Scientist: The target is an ECF-subfamily RNA polymerase sigma-70 factor from Actinomycetes.

Target sequence: MQTVPETPATARAPGSDPPTDAALLAGTRTDFGTVFDRHAPAIYRYCARRVGTEAVDDAVSDTFTIAYERRGRFDPAHSSALPWLYGIATNVLRRYRATEARHRKLIRLHGEPAADGTAERAVARADADTAVRALAGELDRISRRQRDVLYLFAAGLTYADIATALDIPIGTVMSRLNRARTRLRAALRERGITTLEGPA

Starting minibinder: MTLEEIIREAEEEYDEILEMIASGSKSNDELIKLMERIIERYVEKLREVSKDKDDEKFFRGIIVLWQFVDLMKMVSEK

Co-folded model of the target and the binder:
Amino acid sequence: MQTVPETPATARAPGSDPPTDAALLAGTRTDFGTVFDRHAPAIYRYCARRVGTEAVDDAVSDTFTIAYERRGRFDPAHSSALPWLYGIATNVLRRYRATEARHRKLIRLHGEPAADGTAERAVARADADTAVRALAGELDRISRRQRDVLYLFAAGLTYADIATALDIPIGTVMSRLNRARTRLRAALRERGITTLEGPA
Amino acid sequence: MTLEEIIREAEEEYDEILEMIASGSKSNDELIKLMERIIERYVEKLREVSKDKDDEKFFRGIIVLWQFVDLMKMVSEK
């Protein structure tokens, strides 16, 4: 009866599991193409949200060019290169600060006075309209350093991954996120929206 | 519906709005109306799960709401 035991499972060729980012980054130029294919969509969305669709292709290209040049600096103890790539992208985006500021400025110059008023003048609806006004006000007050942390947090990075990406202490990440949370809670509370303050 | 599912749904709707902006398939007025309805539903869903003890994930949910508000403000200023 017993003729072919678990041979197929135990005899599987090397590489039957997908290669890790660390293995690919240590490998050939072709292997780096796989890292690009895996992570470019996430980096594209991050860059597009910050500098708009006109600059995004150059920002992504710069990010992956630098990543390739610096691939030997990647810490192979990390399970994913994505936080490391976000760090490179964030530094690349510093070169686009004028583009980011100009993009927001051009929108204001072509639009009507603060559309906030338009949304606020619509028929009042539940807490949603009030939350929109409170949050819009806070968006105008945050710093670039705080914005970097918030966008990376929104991208799904852990506190530790953000700290690694930005090369800052994890305590700094936590304090920046906590300050942002406190500001948002205060703005929502001022408008009577206690249900969106989150767990006490 | 779990907090995780609520957040993922909102993120998918955000990406759909970005595609509509890029394609030019909707006017700014249409985009604003769509985003207002998405935001309204999302706020109601967040309110329903506000007792969830996962403070970090709930804060992430508020950040997604914030990104929607930022996008709507940008569209409405055009």

Colleague: All structures and outcomes here are computed rather than measured.

Scientist: What does V69A/K73Q do in the binder's third helix?

Colleague: V69 rests on the target's V132 and A136, and K73 forms a salt bridge with its D140. The pair is predicted to be harmless but no improvement, so the starting design remains the incumbent. The binder shifts: A69 keeps only target V132, while Q73 meets target K105, L106 and I107. The new contacts may offset the lost ones.

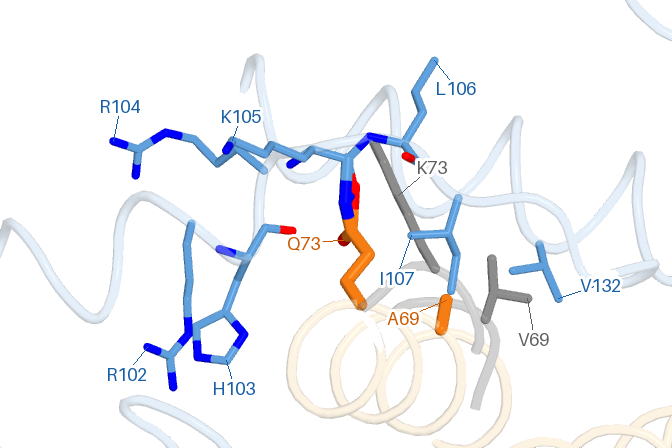
V69A/K73Q near target K105, L106, I107 and V132, with old side chains gray, new ones orange and target residues blue. The close-ups each come from a single predicted structure, whose polar contacts are dashed; the discussion ignores those that don't recur across predictions.

Scientist: What about F59V/E77P, in the same helix?

Colleague: F59 lies against target L150, F153 and R181, while E77 grazes target R108 and A115. This mutant is predicted to bind worse, and it has no reliable placement. Valine may leave a gap, or proline may disrupt the helix end, but their effects cannot be separated.

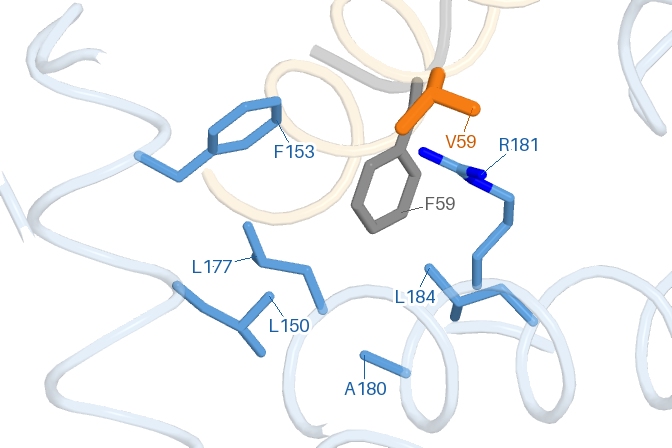
F59V overlaid on the earlier pose, near target L150, F153 and R181.

Scientist: And Q67H alone?

Colleague: Q67, midway along helix 3, only brushes target R49, Y151 and A154. Histidine is expected to hurt badly. No dependable pose emerges, so contacts cannot explain the loss, though a rigid ring might fit poorly where a flexible amide sits.

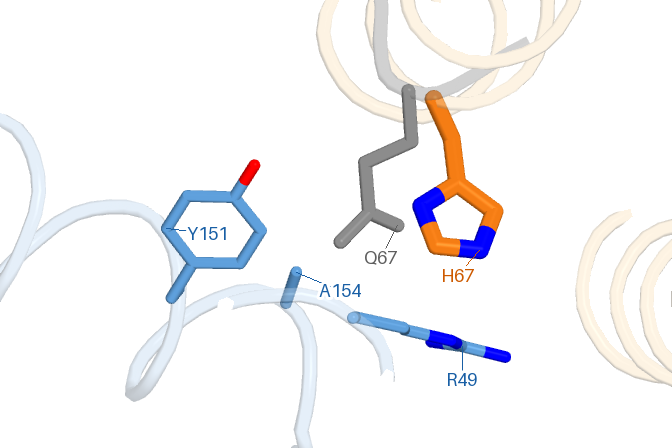
Q67H overlaid on the earlier pose, beside target R49, Y151 and A154.

Scientist: How does R47L/L71Y fare?

Colleague: R47 in helix 2 pairs with target D127, and L71 in helix 3 has no steady partner. The mutant is a better predicted binder and becomes the incumbent. In a shifted pose, L47 touches target T195 and Y71 touches target G52. The binder's V64, Q67 and D70 also engage target A154, Y151 and R147, respectively. Better seating of helix 3 may explain the gain, which belongs to the replacements jointly.

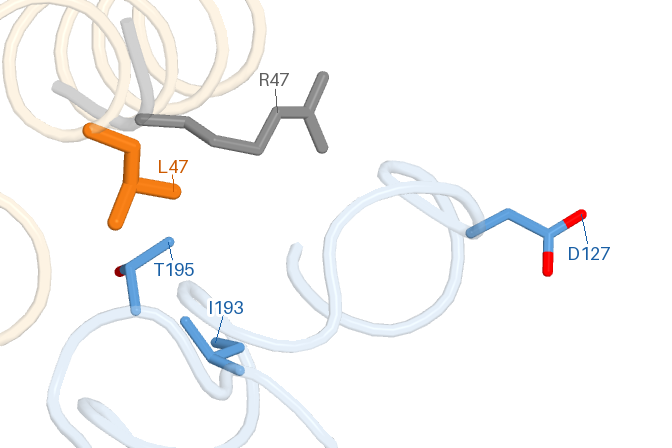
R47L with target D127, I193 and T195.

Scientist: What happens with D15Y/D54E/Y71E?

Colleague: D15 in helix 1 forms salt bridges with target R45 and R49, loop residue D54 pairs with target R185, and Y71 touches target G52. The combination is predicted to be very harmful. The pose moves, with Y15 on target A48 and E71 on target R50, while E54 keeps its bridge. Removing the acid beside two arginines is a plausible cause, though losing the ring at 71 could also matter.

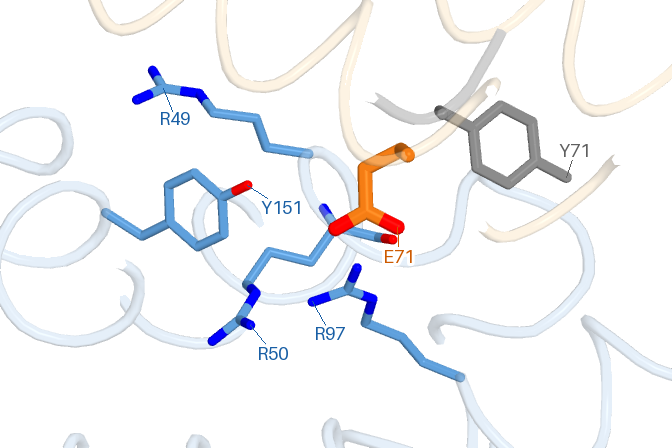
Y71E near target R49, R50, R97 and Y151, with the old binder overlaid on the new pose.

Scientist: What does F59L do by itself?

Colleague: In the incumbent, F59 leans on target R181. Leucine gives a poorer predicted binder. L59 reaches target F153 and R181, but the binder's R60 loses its hydrogen bond to the backbone of target A154, and V64 loses contact with that alanine. The cost may lie in loosening this neighboring patch.

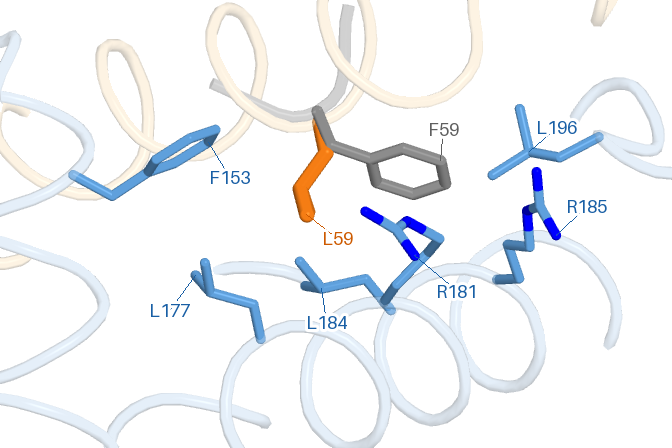
F59L among target F153, L177, R181 and L184.

Scientist: And E11S/E40D?

Colleague: E11 in helix 1 makes a salt bridge with target R49, while E40 in helix 2 skims target A128, D129 and V132. Shortening both is expected to hurt. S11 hardly reaches the arginine, D40 stays marginal, and binder R60 again loses its hydrogen bond. The missing charge pair is a likely contributor, though it is not tested alone.

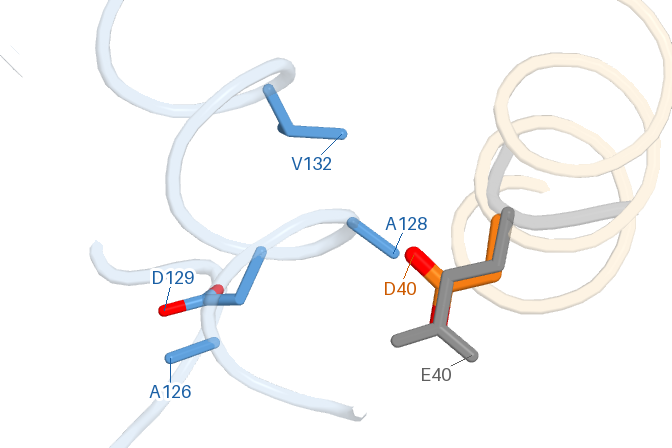
E40D near target A128, D129 and V132.

Scientist: What comes of E40R/E56A/K73R?

Colleague: E40 has only those glancing contacts. In helix 3, E56 hydrogen-bonds to target Y159 and K73 rests on target L139. This mutant is inferior by the score. R40 and R73 gain salt bridges to target D129 and D140, but A56 cannot make the hydrogen bond, and binder D70 loses its bridge to target R147. The new charge pairs apparently fail to repay those losses.

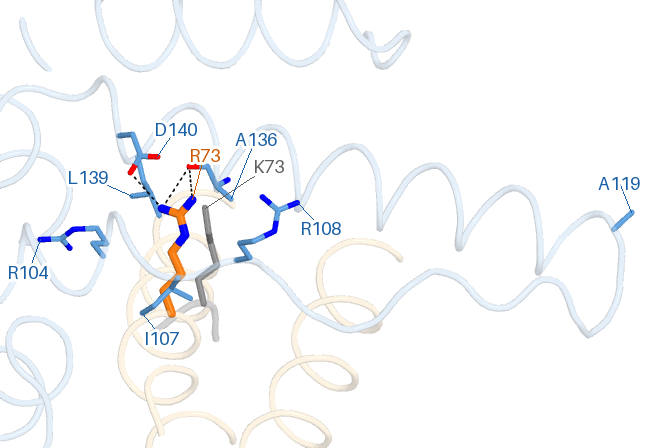
K73R with target I107, A136, L139 and D140.

Scientist: How about Q67N?

Colleague: Q67 now sits against target Y151. The shorter amide is predicted to bind worse. N67 still touches that tyrosine, but binder E11 loses its bridge to target R49, and R60 its bond to target A154. Together with the histidine result, this suggests that glutamine's length and flexibility suit the site.

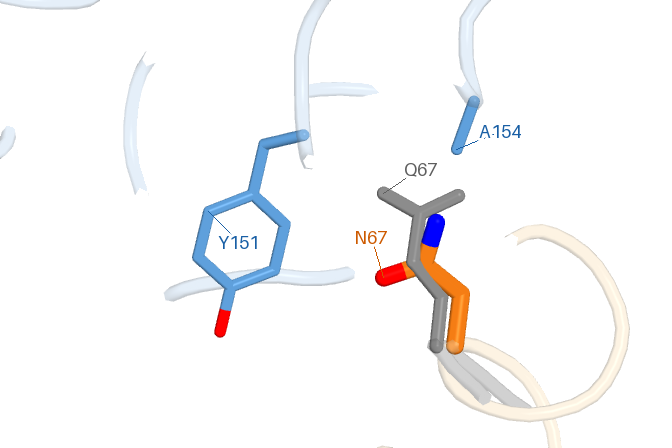
Q67N beside target Y151 and A154.

Scientist: What does the charge reversal E36K do?

Colleague: E36, in helix 2, has no persistent target contact in the incumbent. The replacement is predicted to be harmless, without benefit, and is not kept. K36 touches target H110 and pairs with target D129. Such a peripheral bridge may gain little over leaving both charges in water.

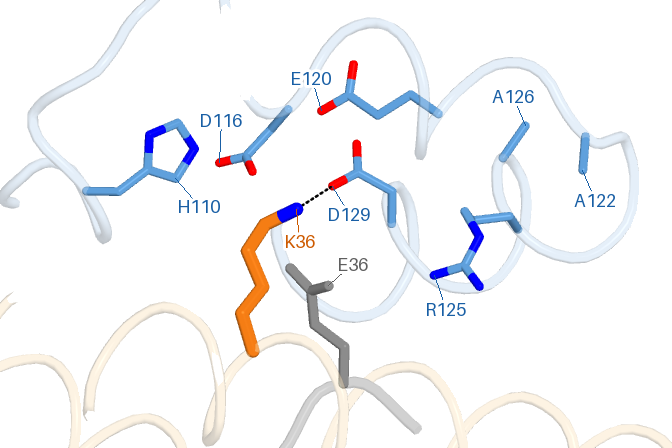
E36K near target H110, R125 and D129.

Scientist: And Y14F, in helix 1?

Colleague: Y14 lies against target R49. Removing its hydroxyl is predicted to be helpful, and this mutant becomes the incumbent. F14 keeps the contact, so the ring seems sufficient. Elsewhere, binder W66 gains target E138 and L184, while D15 loses its bridge to target R45. These mixed changes do not clearly explain the improvement.

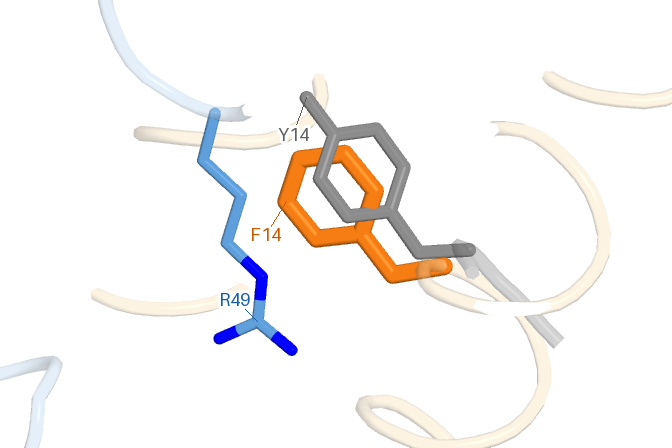
Y14F beside target R49.

Scientist: How does D15I/F59L compare with that?

Colleague: D15 pairs with target R49, and F59 nestles among target F153, L177, A180 and R181. The mutant is a far poorer predicted binder. I15 finds no steady partner, L59 keeps only target F153 and R181, and the binder's L18, I21 and V64 lose contacts. Both mutants lacking D15 fare very badly, suggesting that this acid anchors helix 1, although neither changes it alone.

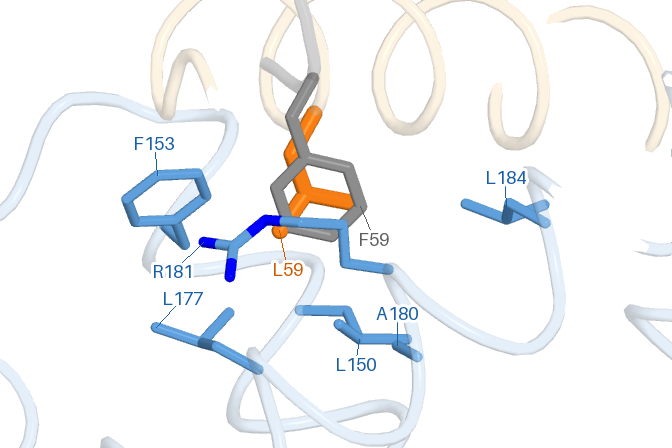
F59L surrounded by target F153, L177, A180 and R181.

Scientist: What about F59L/V64I?

Colleague: F59 starts with those same partners, and V64 touches target A154. This pair is predicted to bind better and is carried forward. The pose shifts, with L59 on target F153 and R181 and I64 on target A154. Binder D15 regains its bridge to target R45, and E40 engages target V132. Both earlier L59 mutants lose the contact at 64, so the larger isoleucine may compensate by preserving it. V64I is not tested alone, however, so leucine's own contribution here is uncertain.

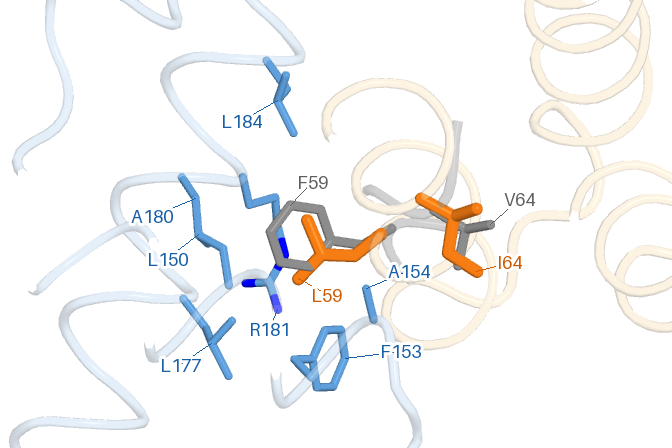
F59L/V64I with target F153, A154 and R181.

Scientist: What happens with L47V/K53P/W66I?

Colleague: L47 touches target I193, and K53, in the loop before helix 3, has no stable partner. W66 spreads across target L135, E138, L139, I142, L150 and L184, also hydrogen-bonding to the L135 backbone. The mutant is superior by the score and becomes the incumbent. V47 retains its partner, and I66 keeps target L135 and L139. P53 settles against target R181, L184, R185 and L188, with a backbone hydrogen bond to R181, while binder D54 pairs with R185. Proline may stiffen the loop into a useful shape, but the three replacements share the credit.

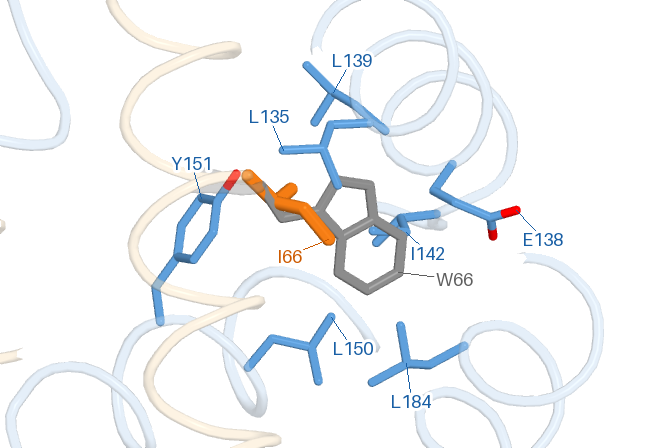
W66I among target L135, L139, I142 and L150.

Scientist: And K73N?

Colleague: K73 forms a salt bridge with target D140. Asparagine is expected to hurt greatly. N73 has no lasting contact, the binder shifts, and helix 2 loses contacts with target A131, V132 and I193. The long, charged lysine probably steadies this particular pose. Context seems to matter, since glutamine is tolerated alongside V69A in the starting design, and arginine makes the bridge in an inferior triple mutant.

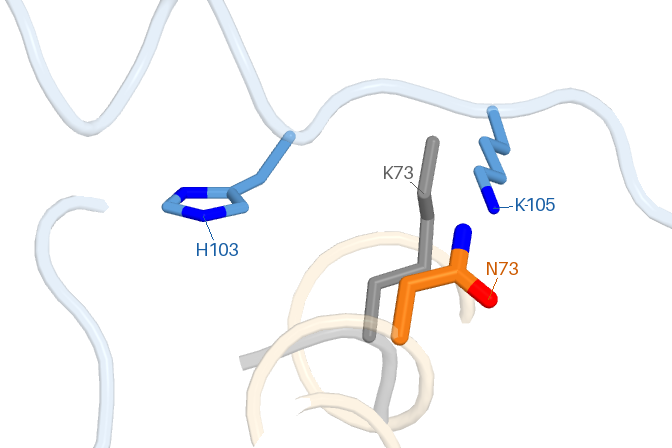
K73N near target H103 and K105, with the old binder overlaid on the new pose.

Scientist: What does K78R do at the binder's C-terminus?

Colleague: K78 pairs with target E54. Arginine is predicted to bind about equally well, so the incumbent stays. R78 keeps the bridge, suggesting that either positive side chain serves.

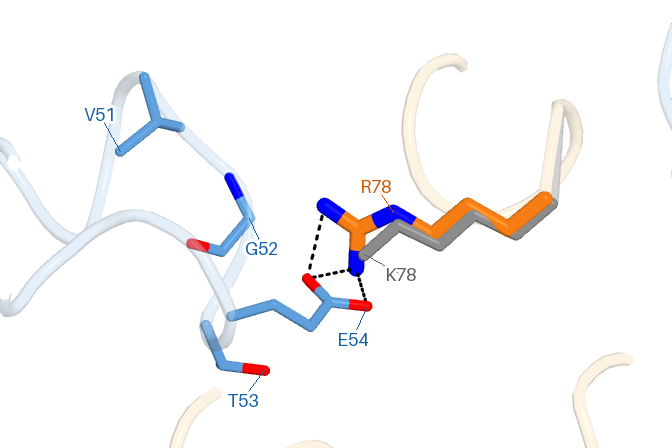
K78R beside target V51, G52, T53 and E54.

Scientist: Which design is best overall?

Colleague: The one carrying Y14F/R47V/K53P/F59L/V64I/W66I/L71Y. It is predicted to bind far better than the start, with a confidently modelled interface.

Its sequence is: MTLEEIIREAEEEFDEILEMIASGSKSNDELIKLMERIIERYVEKLVEVSKDPDDEKFLRGIIILIQFVDYMKMVSEK

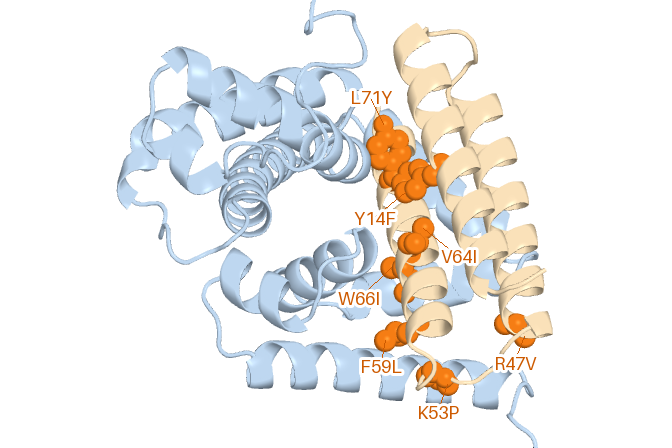
The final complex, with the target pale blue, the binder pale orange and side chains that differ from the start as orange spheres.

Scientist: What does this target want from a binder?

Colleague: The predictions favor a nonpolar face on helix 3, with L59, I62, I63, I64, I66 and V69 covering the target surface around L135, L139, L150, F153, A154 and L184. Fit appears to matter more than bulk. As parts of combinations, they also favor proline at binder position 53, an aliphatic residue at 47 and tyrosine at 71. Phenylalanine suits position 14, against target R49, and glutamine suits 67.

Around that face, they favor complementary charges: binder E11 and D15 toward target R45 and R49, and binder D54, E56 and D70 toward target R185, R181 and R147, respectively. Binder K73 faces target D140, and either lysine or arginine at 78 faces target E54.

They argue against removing the acids at 11 and 15, placing histidine or asparagine at 67, using asparagine at 73, or shrinking F59 without I64. Extra salt bridges at the rim bring no predicted gain in these mutants, so preserving the central contacts looks more valuable.